# Residue replacements in a nanobody designed against a BrnT family toxin

The target was a BrnT family toxin from Actinomycetota.

Target sequence: MEIHSSALKHGVAVEDIEHAVRNAMVTDELDDDLRLYVGATRSASLLEVIVVVRGGKRSELAIHAKPMRKKYRRLLAGG

Starting nanobody, numbered sequentially: QVQLQESGGGLVQPGGSLRLSCAASGTDDVLEIAGWYRQAPGKERELVASIYVDGMTRYAESVEGRFTISRDNVKNTLYLQMNSLKPEDTAMYYCRDFEDLSWGQGTQVTVSS

In silico complex, binder last:
């Protein structure tokens, strides 16, 4: 996975982005081109990470990462 | 919560051009990472163009070379310039903020002779 500079604007370390994606608790296919991960940092804080994917492409690009907002809380609780 | 309002749709002949606008308002009025989607009748919404914090852009193959996404950070407005329009481009067009994931109400584009 590659990390685009836009994913770093909120101060989340590259290693925490990678940890959260690698160990994601939730993966939501937003559309054919965007995927949402929710996972923990190395210190157990929850991150939301948005990744650009292309159908059939092997390369993923993280474009957004920040502390998980409460609007995603529902995804963890199972509704 | 971001509120999004699209405009600029309409009826146009094949080969014509339209420019769509998306004005953002509400709490955190910033379209830093955003894109345009379209939904034709009976189809799912699809991403046609996106723009990122550093100004990098991406396009669906079906529109590359014909559509141009841009952003005015002062006005918090996202644009889609659509040139060389085809009947296949007929759809409701939506803007979306990729941080908030909110949708606008959409603006209809119809390409017909």
């Amino acid at each position: 996975m590659e990390i685009h500079s836009s994913a770093l604007k909120h101060g989340v370390a590259v290693e925490d982005i990678e940890h959260a994606v690698r160990n994601a608790m939730v993966t939501d296919e937003l559309d054919d081109d965007l995927r949402l991960y929710v996972g923990a940092t190395r210190s157990a804080s929850l991150l939301e990470v948005i990744v650009v994917v292309r159908g059939g492409k092997r390369s993923e690009l993280a474009i957004h990462a920040k502390p998980m907002r409460k609007k995603y809380r529902r995804l963890l609780a199972g509704g | 919560q971001v509120q999004l309002q699209e405009s600029g749709g309409g009826l146009v002949q094949p080969g014509g051009s339209l420019r769509l606008s998306c004005a953002a308002s509400g709490t955190d009025d910033v379209l830093e990472i955003a894109g345009w989607y379209r939904q034709a009748p009976g189809k799912e919404r699809e991403l046609v163009a996106s723009i990122y914090v550093d100004g990098m852009t991406r396009y669906a193959e079906s529109v590359e070379g014909r559509f141009t996404i841009s952003r005015d950070n002062v006005k918090n407005t996202l644009y889609l310039q659509m040139n060389s329009l085809k009947p296949e481009d007929t759809a409701m067009y939506y803007c979306r903020d990729f941080e908030d994931l909110s949708w606008g109400q959409g603006t209809q584009v119809t390409v017909s002779s």

All structures and binding effects described here were computed, not measured.

## I33→V

Relative to the starting design, the I33→V variant was predicted to bind better. This CDR1 side chain lost a carbon but still rested against target I63. Elsewhere, the backbone of binder V53 gained a hydrogen bond to target S6, and binder R58 met target L61, so the smaller residue may have let the neighbouring loop settle. The variant became the reference, the best design so far and the basis for further replacements.

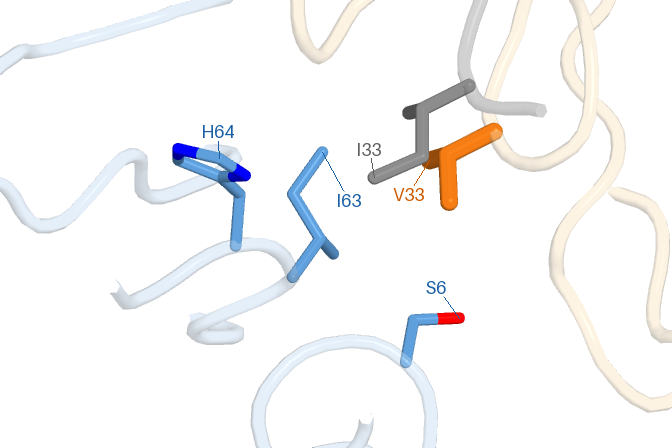
I33→V near target S6, I63 and H64, with the old side chain gray, the new one orange and target residues blue. Each close-up shows one of several predicted models, with close polar atoms joined by dashes; only those that persist from model to model count as bonds in the text.

## D100→E and L101→I

Given D100→E and L101→I, the variant was expected to fall short of the reference in binding. In CDR3, D100 had held target K71 through a salt bridge and a backbone hydrogen bond, while L101 lay against target L30 and I50. Charge and hydrophobicity were conserved, yet the variant could not be placed reliably. Either replacement might have been responsible.

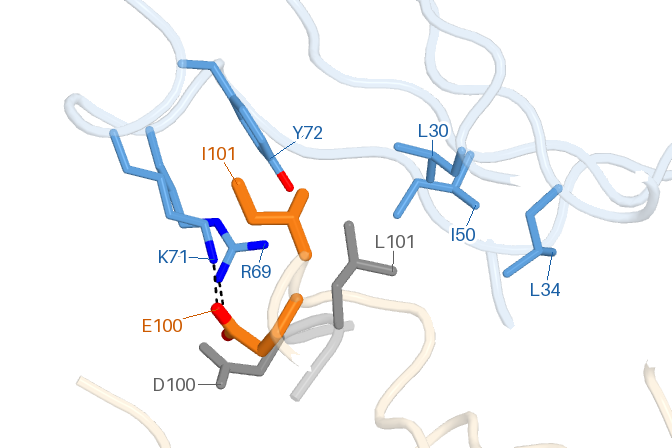
D100→E and L101→I among target L30, I50, R69 and K71.

## Y52→E and L101→S

Versus the reference, the variant with Y52→E and L101→S was predicted to be a much weaker binder. The CDR2 tyrosine had leaned on target H4 and I63, and the leucine on target L30 and I50. No dependable binding mode emerged, plausibly because smaller, polar side chains made poor substitutes at these largely nonpolar contacts.

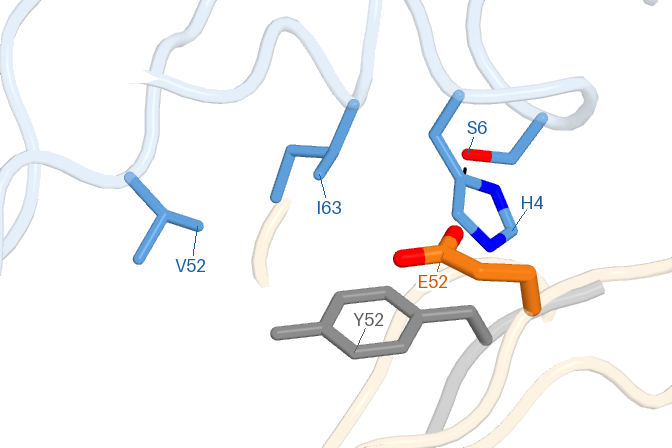
Y52→E beside target H4, V52 and I63.

## R58→E

R58→E was predicted to improve binding relative to the reference. The binder's CDR2 arginine had touched target L61, whereas the glutamate formed a salt bridge with the target's own R58. Reversing the charge presumably turned an unfavorable neighbour into a partner. Binder L47 also reached target R54, although binder E99 lost a salt bridge to target K66. This variant became the reference.

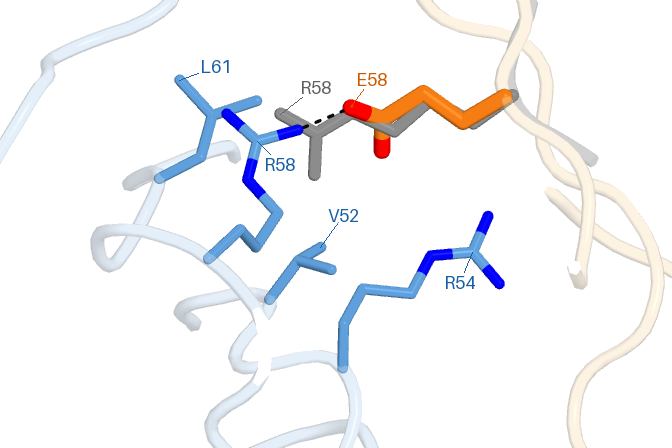
Binder R58→E near target R54, R58 and L61.

## D29→E and D100→E

With D29→E and D100→E, the variant was expected to bind more strongly than the reference, and both replacements were carried forward. In CDR1, D29 had only grazed target K9, and E29 had no lasting contact. E100 kept the interactions with target K71 and added a salt bridge to target R69, while binder V53 gained contact with target S5 and binder L47 and Y52 each gave up some packing.

The glutamate's longer reach was an attractive explanation, though the two replacements were not separated. Its acceptance here also cast suspicion on L101→I in the earlier pair.

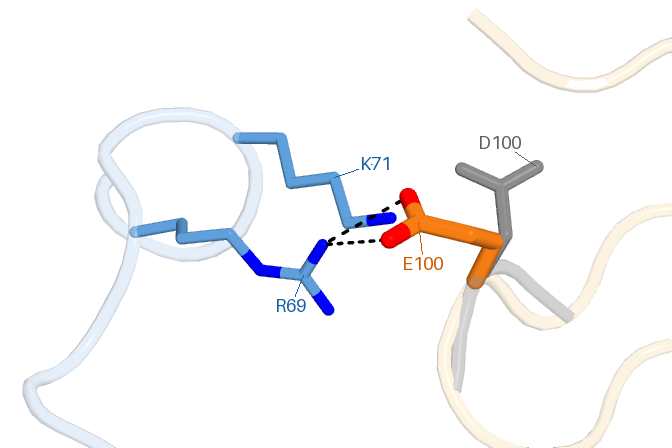
D100→E beside target R69 and K71.

## E99→L

The E99→L variant was modelled as a far weaker binder than the reference. E99, in CDR3, had formed a salt bridge with target K9, hydrogen bonds with target H10 and H64, and a backbone hydrogen bond with target R69. Leucine offered similar bulk without a charge or any side-chain hydrogen bonding, and its complex was poorly defined. The carboxylate appeared central to holding this polar cluster.

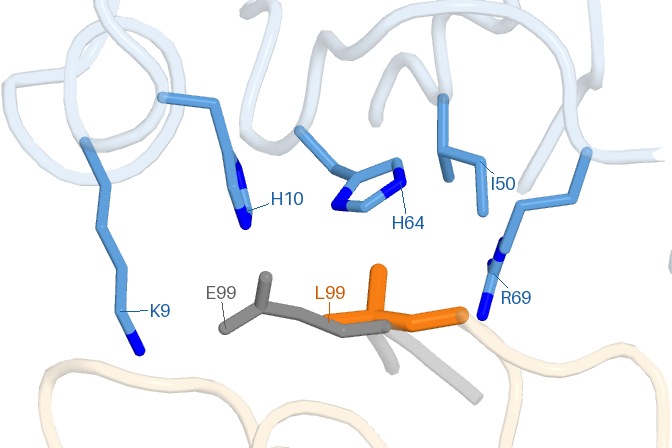
E99→L among target K9, H10, H64 and R69.

## Y52→F and E99→I

Relative to the reference, the variant with Y52→F and E99→I was predicted to bind far worse. F52 stayed against target H4 and I63, exchanging target V52 for L61. I99 rested on target I63 and H64 but lost all of the glutamate's polar interactions. Binder Y37 and V53 also lost contacts, and gains elsewhere, including a salt bridge from binder E58 to target R54, evidently did not compensate. The missing carboxylate was the likelier cause, though the tyrosine hydroxyl may also have mattered.

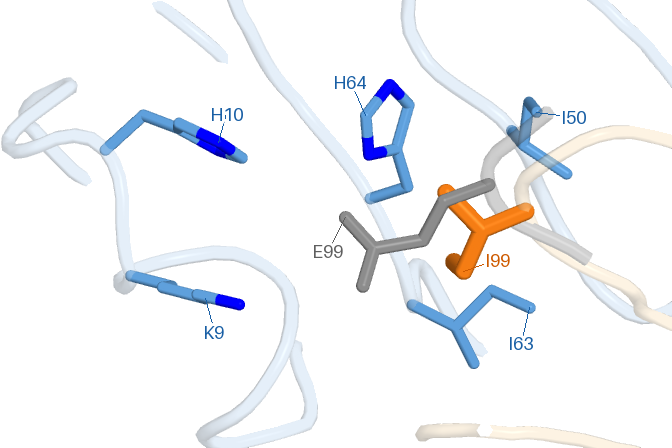
E99→I near target K9, H10, I63 and H64.

## Y59→I and L101→K

Given Y59→I and L101→K, predicted binding fell far below the reference. Y59, in CDR2, had merely brushed target R54, whereas L101 had occupied the hydrophobic patch formed by target L30 and I50. The variant found no convincing orientation. Bringing a charged lysine to that patch seemed the more costly change, although it was not tested alone.

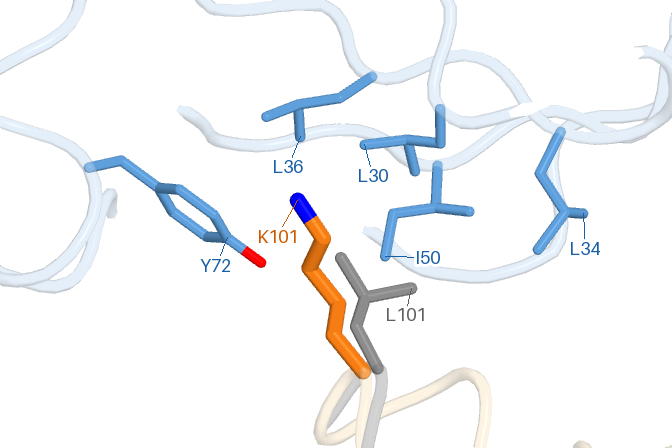
L101→K, laid onto the reference pose, near target L30, L34, I50 and Y72.

## Y52→F and E99→A

Versus the reference, the variant combining Y52→F and E99→A was computed to be much the weaker binder. F52 again contacted target H4, L61 and I63. Alanine touched only target H64, leaving the polar network around target K9 and H10 without its acid, and binder Y37 and V53 again lost contacts. A small side chain seemed to serve no better than a bulky one at position 99, though Y52→F again complicated the reading.

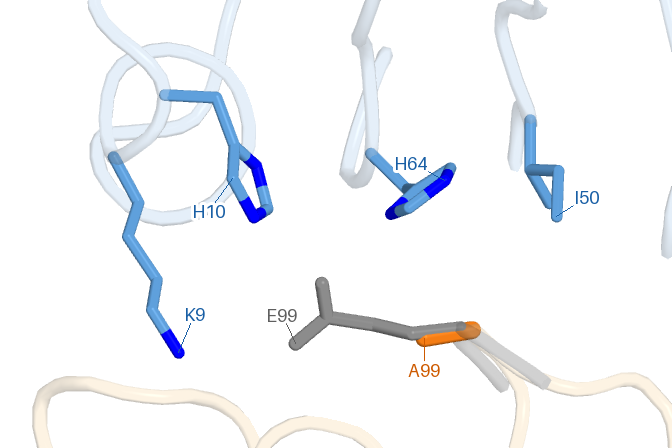
E99→A near target K9, H10 and H64.

## E32→R

The E32→R variant was predicted to bind worse than the reference. The CDR1 glutamate had formed a salt bridge with target K9. Arginine still lay against that lysine but put like charges together, which likely explained the loss. Binder V53 also lost its contacts with target S5 and S6, and binder E99 no longer packed against K9.

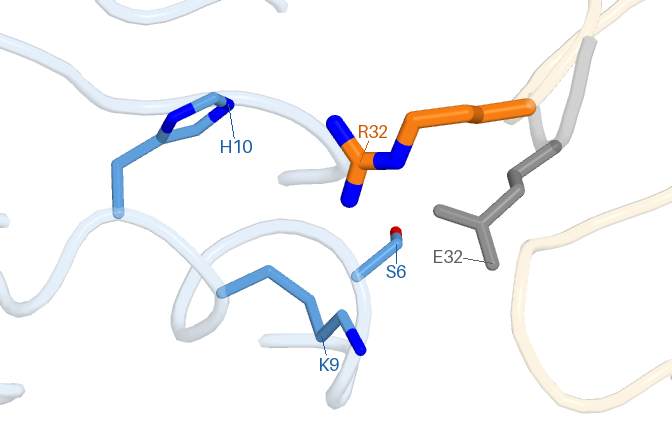
E32→R beside target S6, K9 and H10.

## D54→V and E100→D

With D54→V and E100→D, the variant was expected to bind far less well than the reference. D54, in CDR2, had hydrogen-bonded to target H4, which a valine side chain cannot do, and shortening E100 put its bridge to target R69 at risk. The binder's placement became uncertain. Because earlier designs had accommodated D100, the valine looked more suspect.

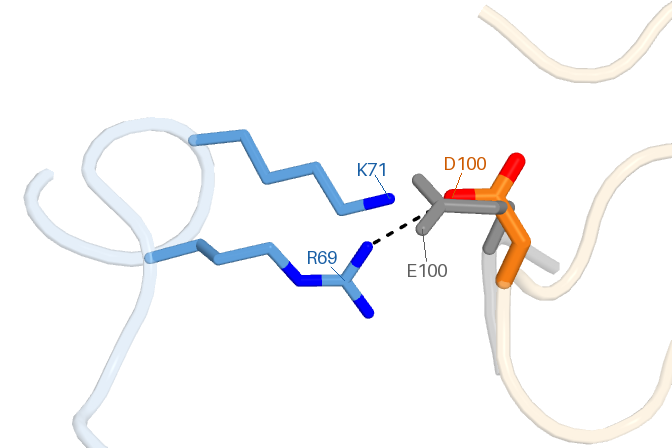
E100→D beside target R69 and K71.

## Y52→S

The Y52→S variant was modelled as a much weaker binder than the reference. The tyrosine ring had spanned target H4, V52 and I63. Serine retained a hydroxyl but almost none of that surface, and no reliable complex was obtained. This single replacement suggested that the ring's packing was a major support of the interface.

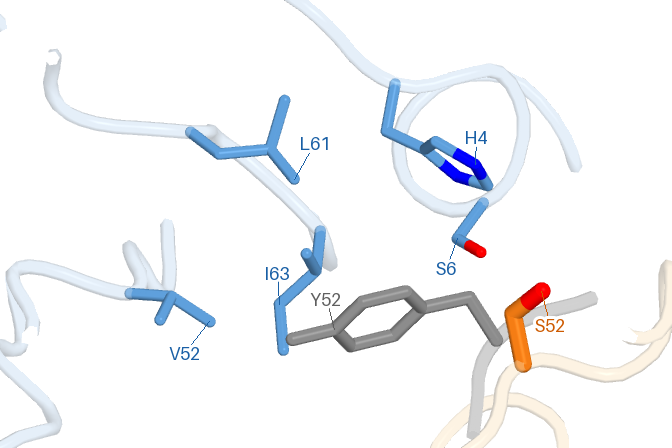
Y52→S, laid onto the reference pose, near target H4, V52, L61 and I63.

## V30→P and F98→L

Relative to the reference, the variant with V30→P and F98→L was predicted to bind better, and it became the new reference. Neither valine nor proline at CDR1 position 30 had a persistent target contact. In CDR3, L98 kept the phenylalanine's contact with target I63 but lost that with target L34. Binder L47 gained a backbone hydrogen bond to target D33 and binder Y52 regained target L61, while binder V53 left target S5.

Proline may have stiffened its loop, or leucine may have allowed a closer fit. The contacts did not distinguish these possibilities.

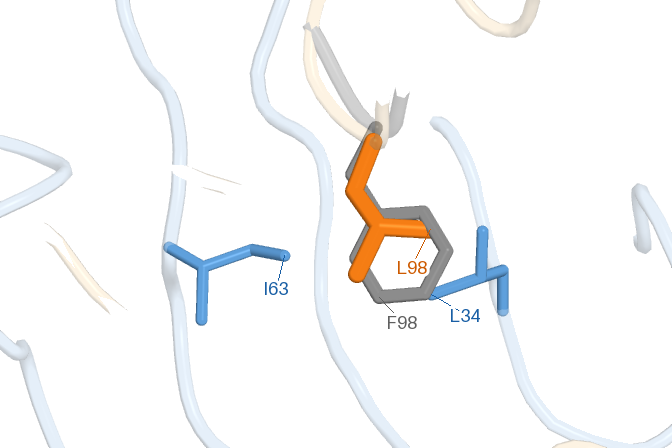
F98→L beside target L34 and I63.

## L101→M

Given L101→M, the variant was expected to fall far short of the reference in binding. Methionine kept the contacts with target L30 and I50 and even reached target L34. However, framework residue Y37 of the binder shifted from target D31 to D33, and binder L47 lost its backbone hydrogen bond to D33. The longer, more flexible side chain may have disturbed the surrounding fit, though these shifts did not clearly account for so large a loss.

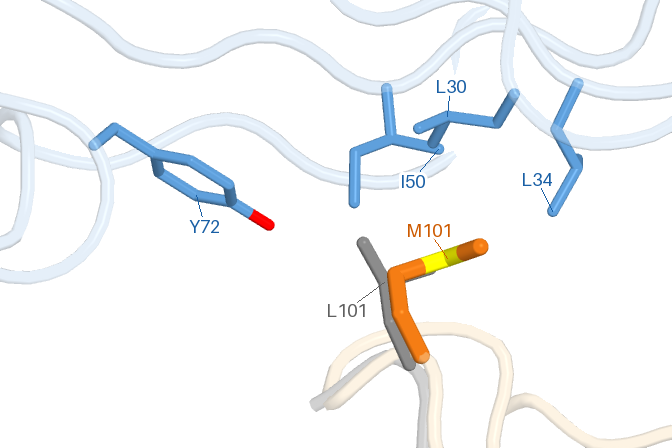
L101→M among target L30, L34, I50 and Y72.

## Y52→R and E99→H

Versus the reference, the variant with Y52→R and E99→H was computed to be a far poorer binder. Arginine put a charge where the ring had met target H4, L61 and I63. Histidine could still make hydrogen bonds but offered no negative charge to target K9. With both positions already known to be sensitive, the lack of a well-defined pose could not be assigned to either.

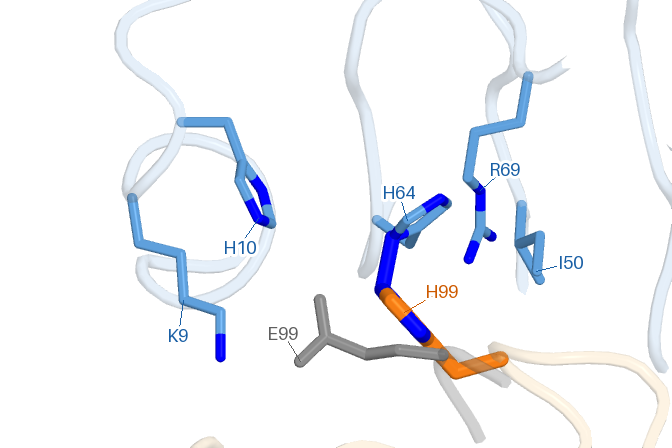
E99→H among target K9, H10, H64 and R69.

## D54→L and R96→L

The variant with D54→L and R96→L was predicted to bind far worse than the reference. The leucines removed the side chains that had made the hydrogen bond to target H4 and, in CDR3, the salt bridge to target D31. The variant had no trustworthy placement, perhaps because both polar target residues now faced hydrocarbon.

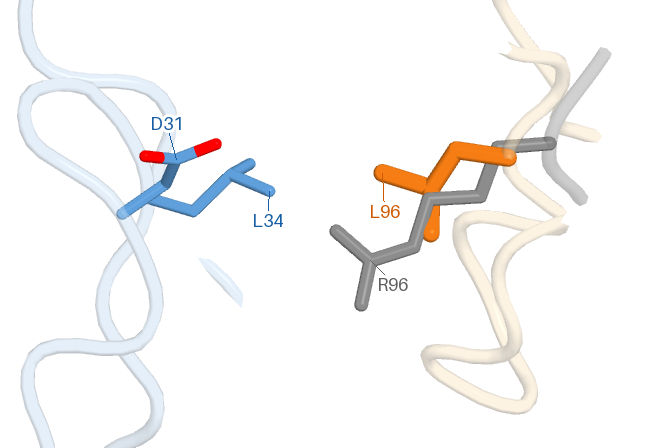
R96→L beside target D31 and L34.

## V33→I and L101→G

With V33→I and L101→G, binding was expected to be far weaker than for the reference. V33 had contacted target I63, as isoleucine had in the starting design. Glycine, however, left no side chain to cover target L30 and I50, and would have loosened the backbone. That was the likelier reason the complex could not be modelled with confidence.

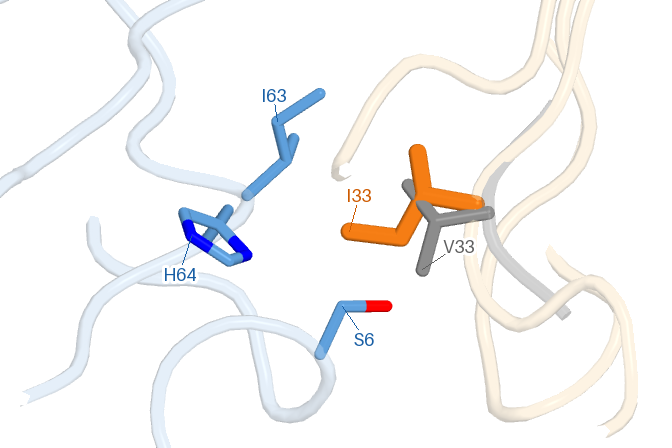
V33→I, laid onto the reference pose, near target S6, I63 and H64.

## R96→Y and E100→K

The variant carrying R96→Y and E100→K was modelled as a much weaker binder than the reference. Tyrosine could not replace the salt bridge to target D31, and lysine brought a positive charge to the site between target R69 and K71. Both changes plausibly spoiled the charge pairing, and no clear binding mode remained.

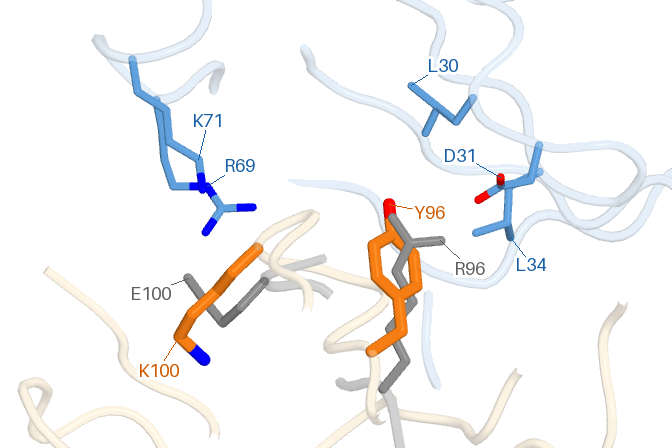
R96→Y and E100→K near target D31, L34, R69 and K71.

## V33→I and Y59→A

Relative to the reference, the variant with V33→I and Y59→A was predicted to bind about equally well, and the reference was retained. I33 contacted target S6 as well as I63, while A59, like the tyrosine, only skimmed target R54. Unless the effects cancelled, both positions had some latitude, and valine's early advantage was modest or dependent on context. This also pointed to position 101 in the earlier pairs involving positions 33 and 59.

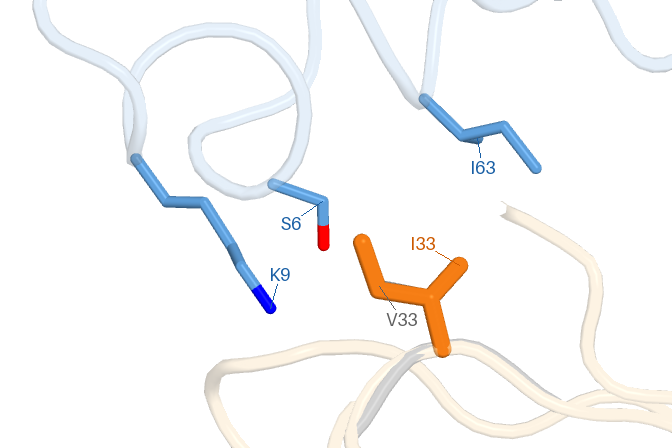
V33→I beside target S6, K9 and I63.

## The final design and what the target favored

The best design carried D29→E, V30→P, I33→V, R58→E, F98→L and D100→E. It was predicted to bind far better than the starting nanobody, with a confidently modelled interface.

Final sequence: QVQLQESGGGLVQPGGSLRLSCAASGTDEPLEVAGWYRQAPGKERELVASIYVDGMTEYAESVEGRFTISRDNVKNTLYLQMNSLKPEDTAMYYCRDLEELSWGQGTQVTVSS

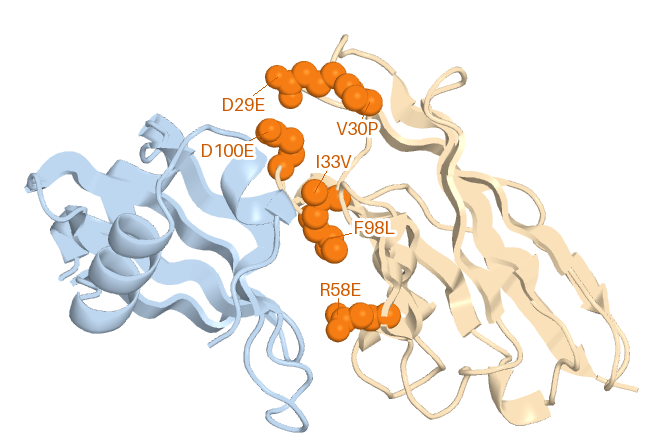
The final complex, with the target pale blue, the binder pale orange and side chains differing from the start as orange spheres.

The predictions favored acids facing the target's basic residues: binder E99 in the cluster of target K9, H10 and H64, binder E32 beside target K9, and binder E58 opposite target R58. Binder E100 spanned target R69 and K71, although its benefit was never isolated. Binder R96 paired with target D31 and binder D54 with target H4. Both seemed worth keeping, though they were only replaced alongside other residues. In the framework, binder Y37 and L47 held target D31 and D33.

The nonpolar contacts appeared to depend on shape. The predictions favored tyrosine at binder position 52, over target H4, L61 and I63, and specifically leucine at 101, against target L30 and I50. Moderate aliphatic side chains at binder positions 33 and 98 suited target I63, while position 59 seemed to matter little.

The predictions argued against removing the carboxylate at 99, placing positive charge at 32, 58 or probably 100, and stripping away the ring at 52. At 101, even a hydrophobic substitute that touched more of the target was predicted to bind far worse.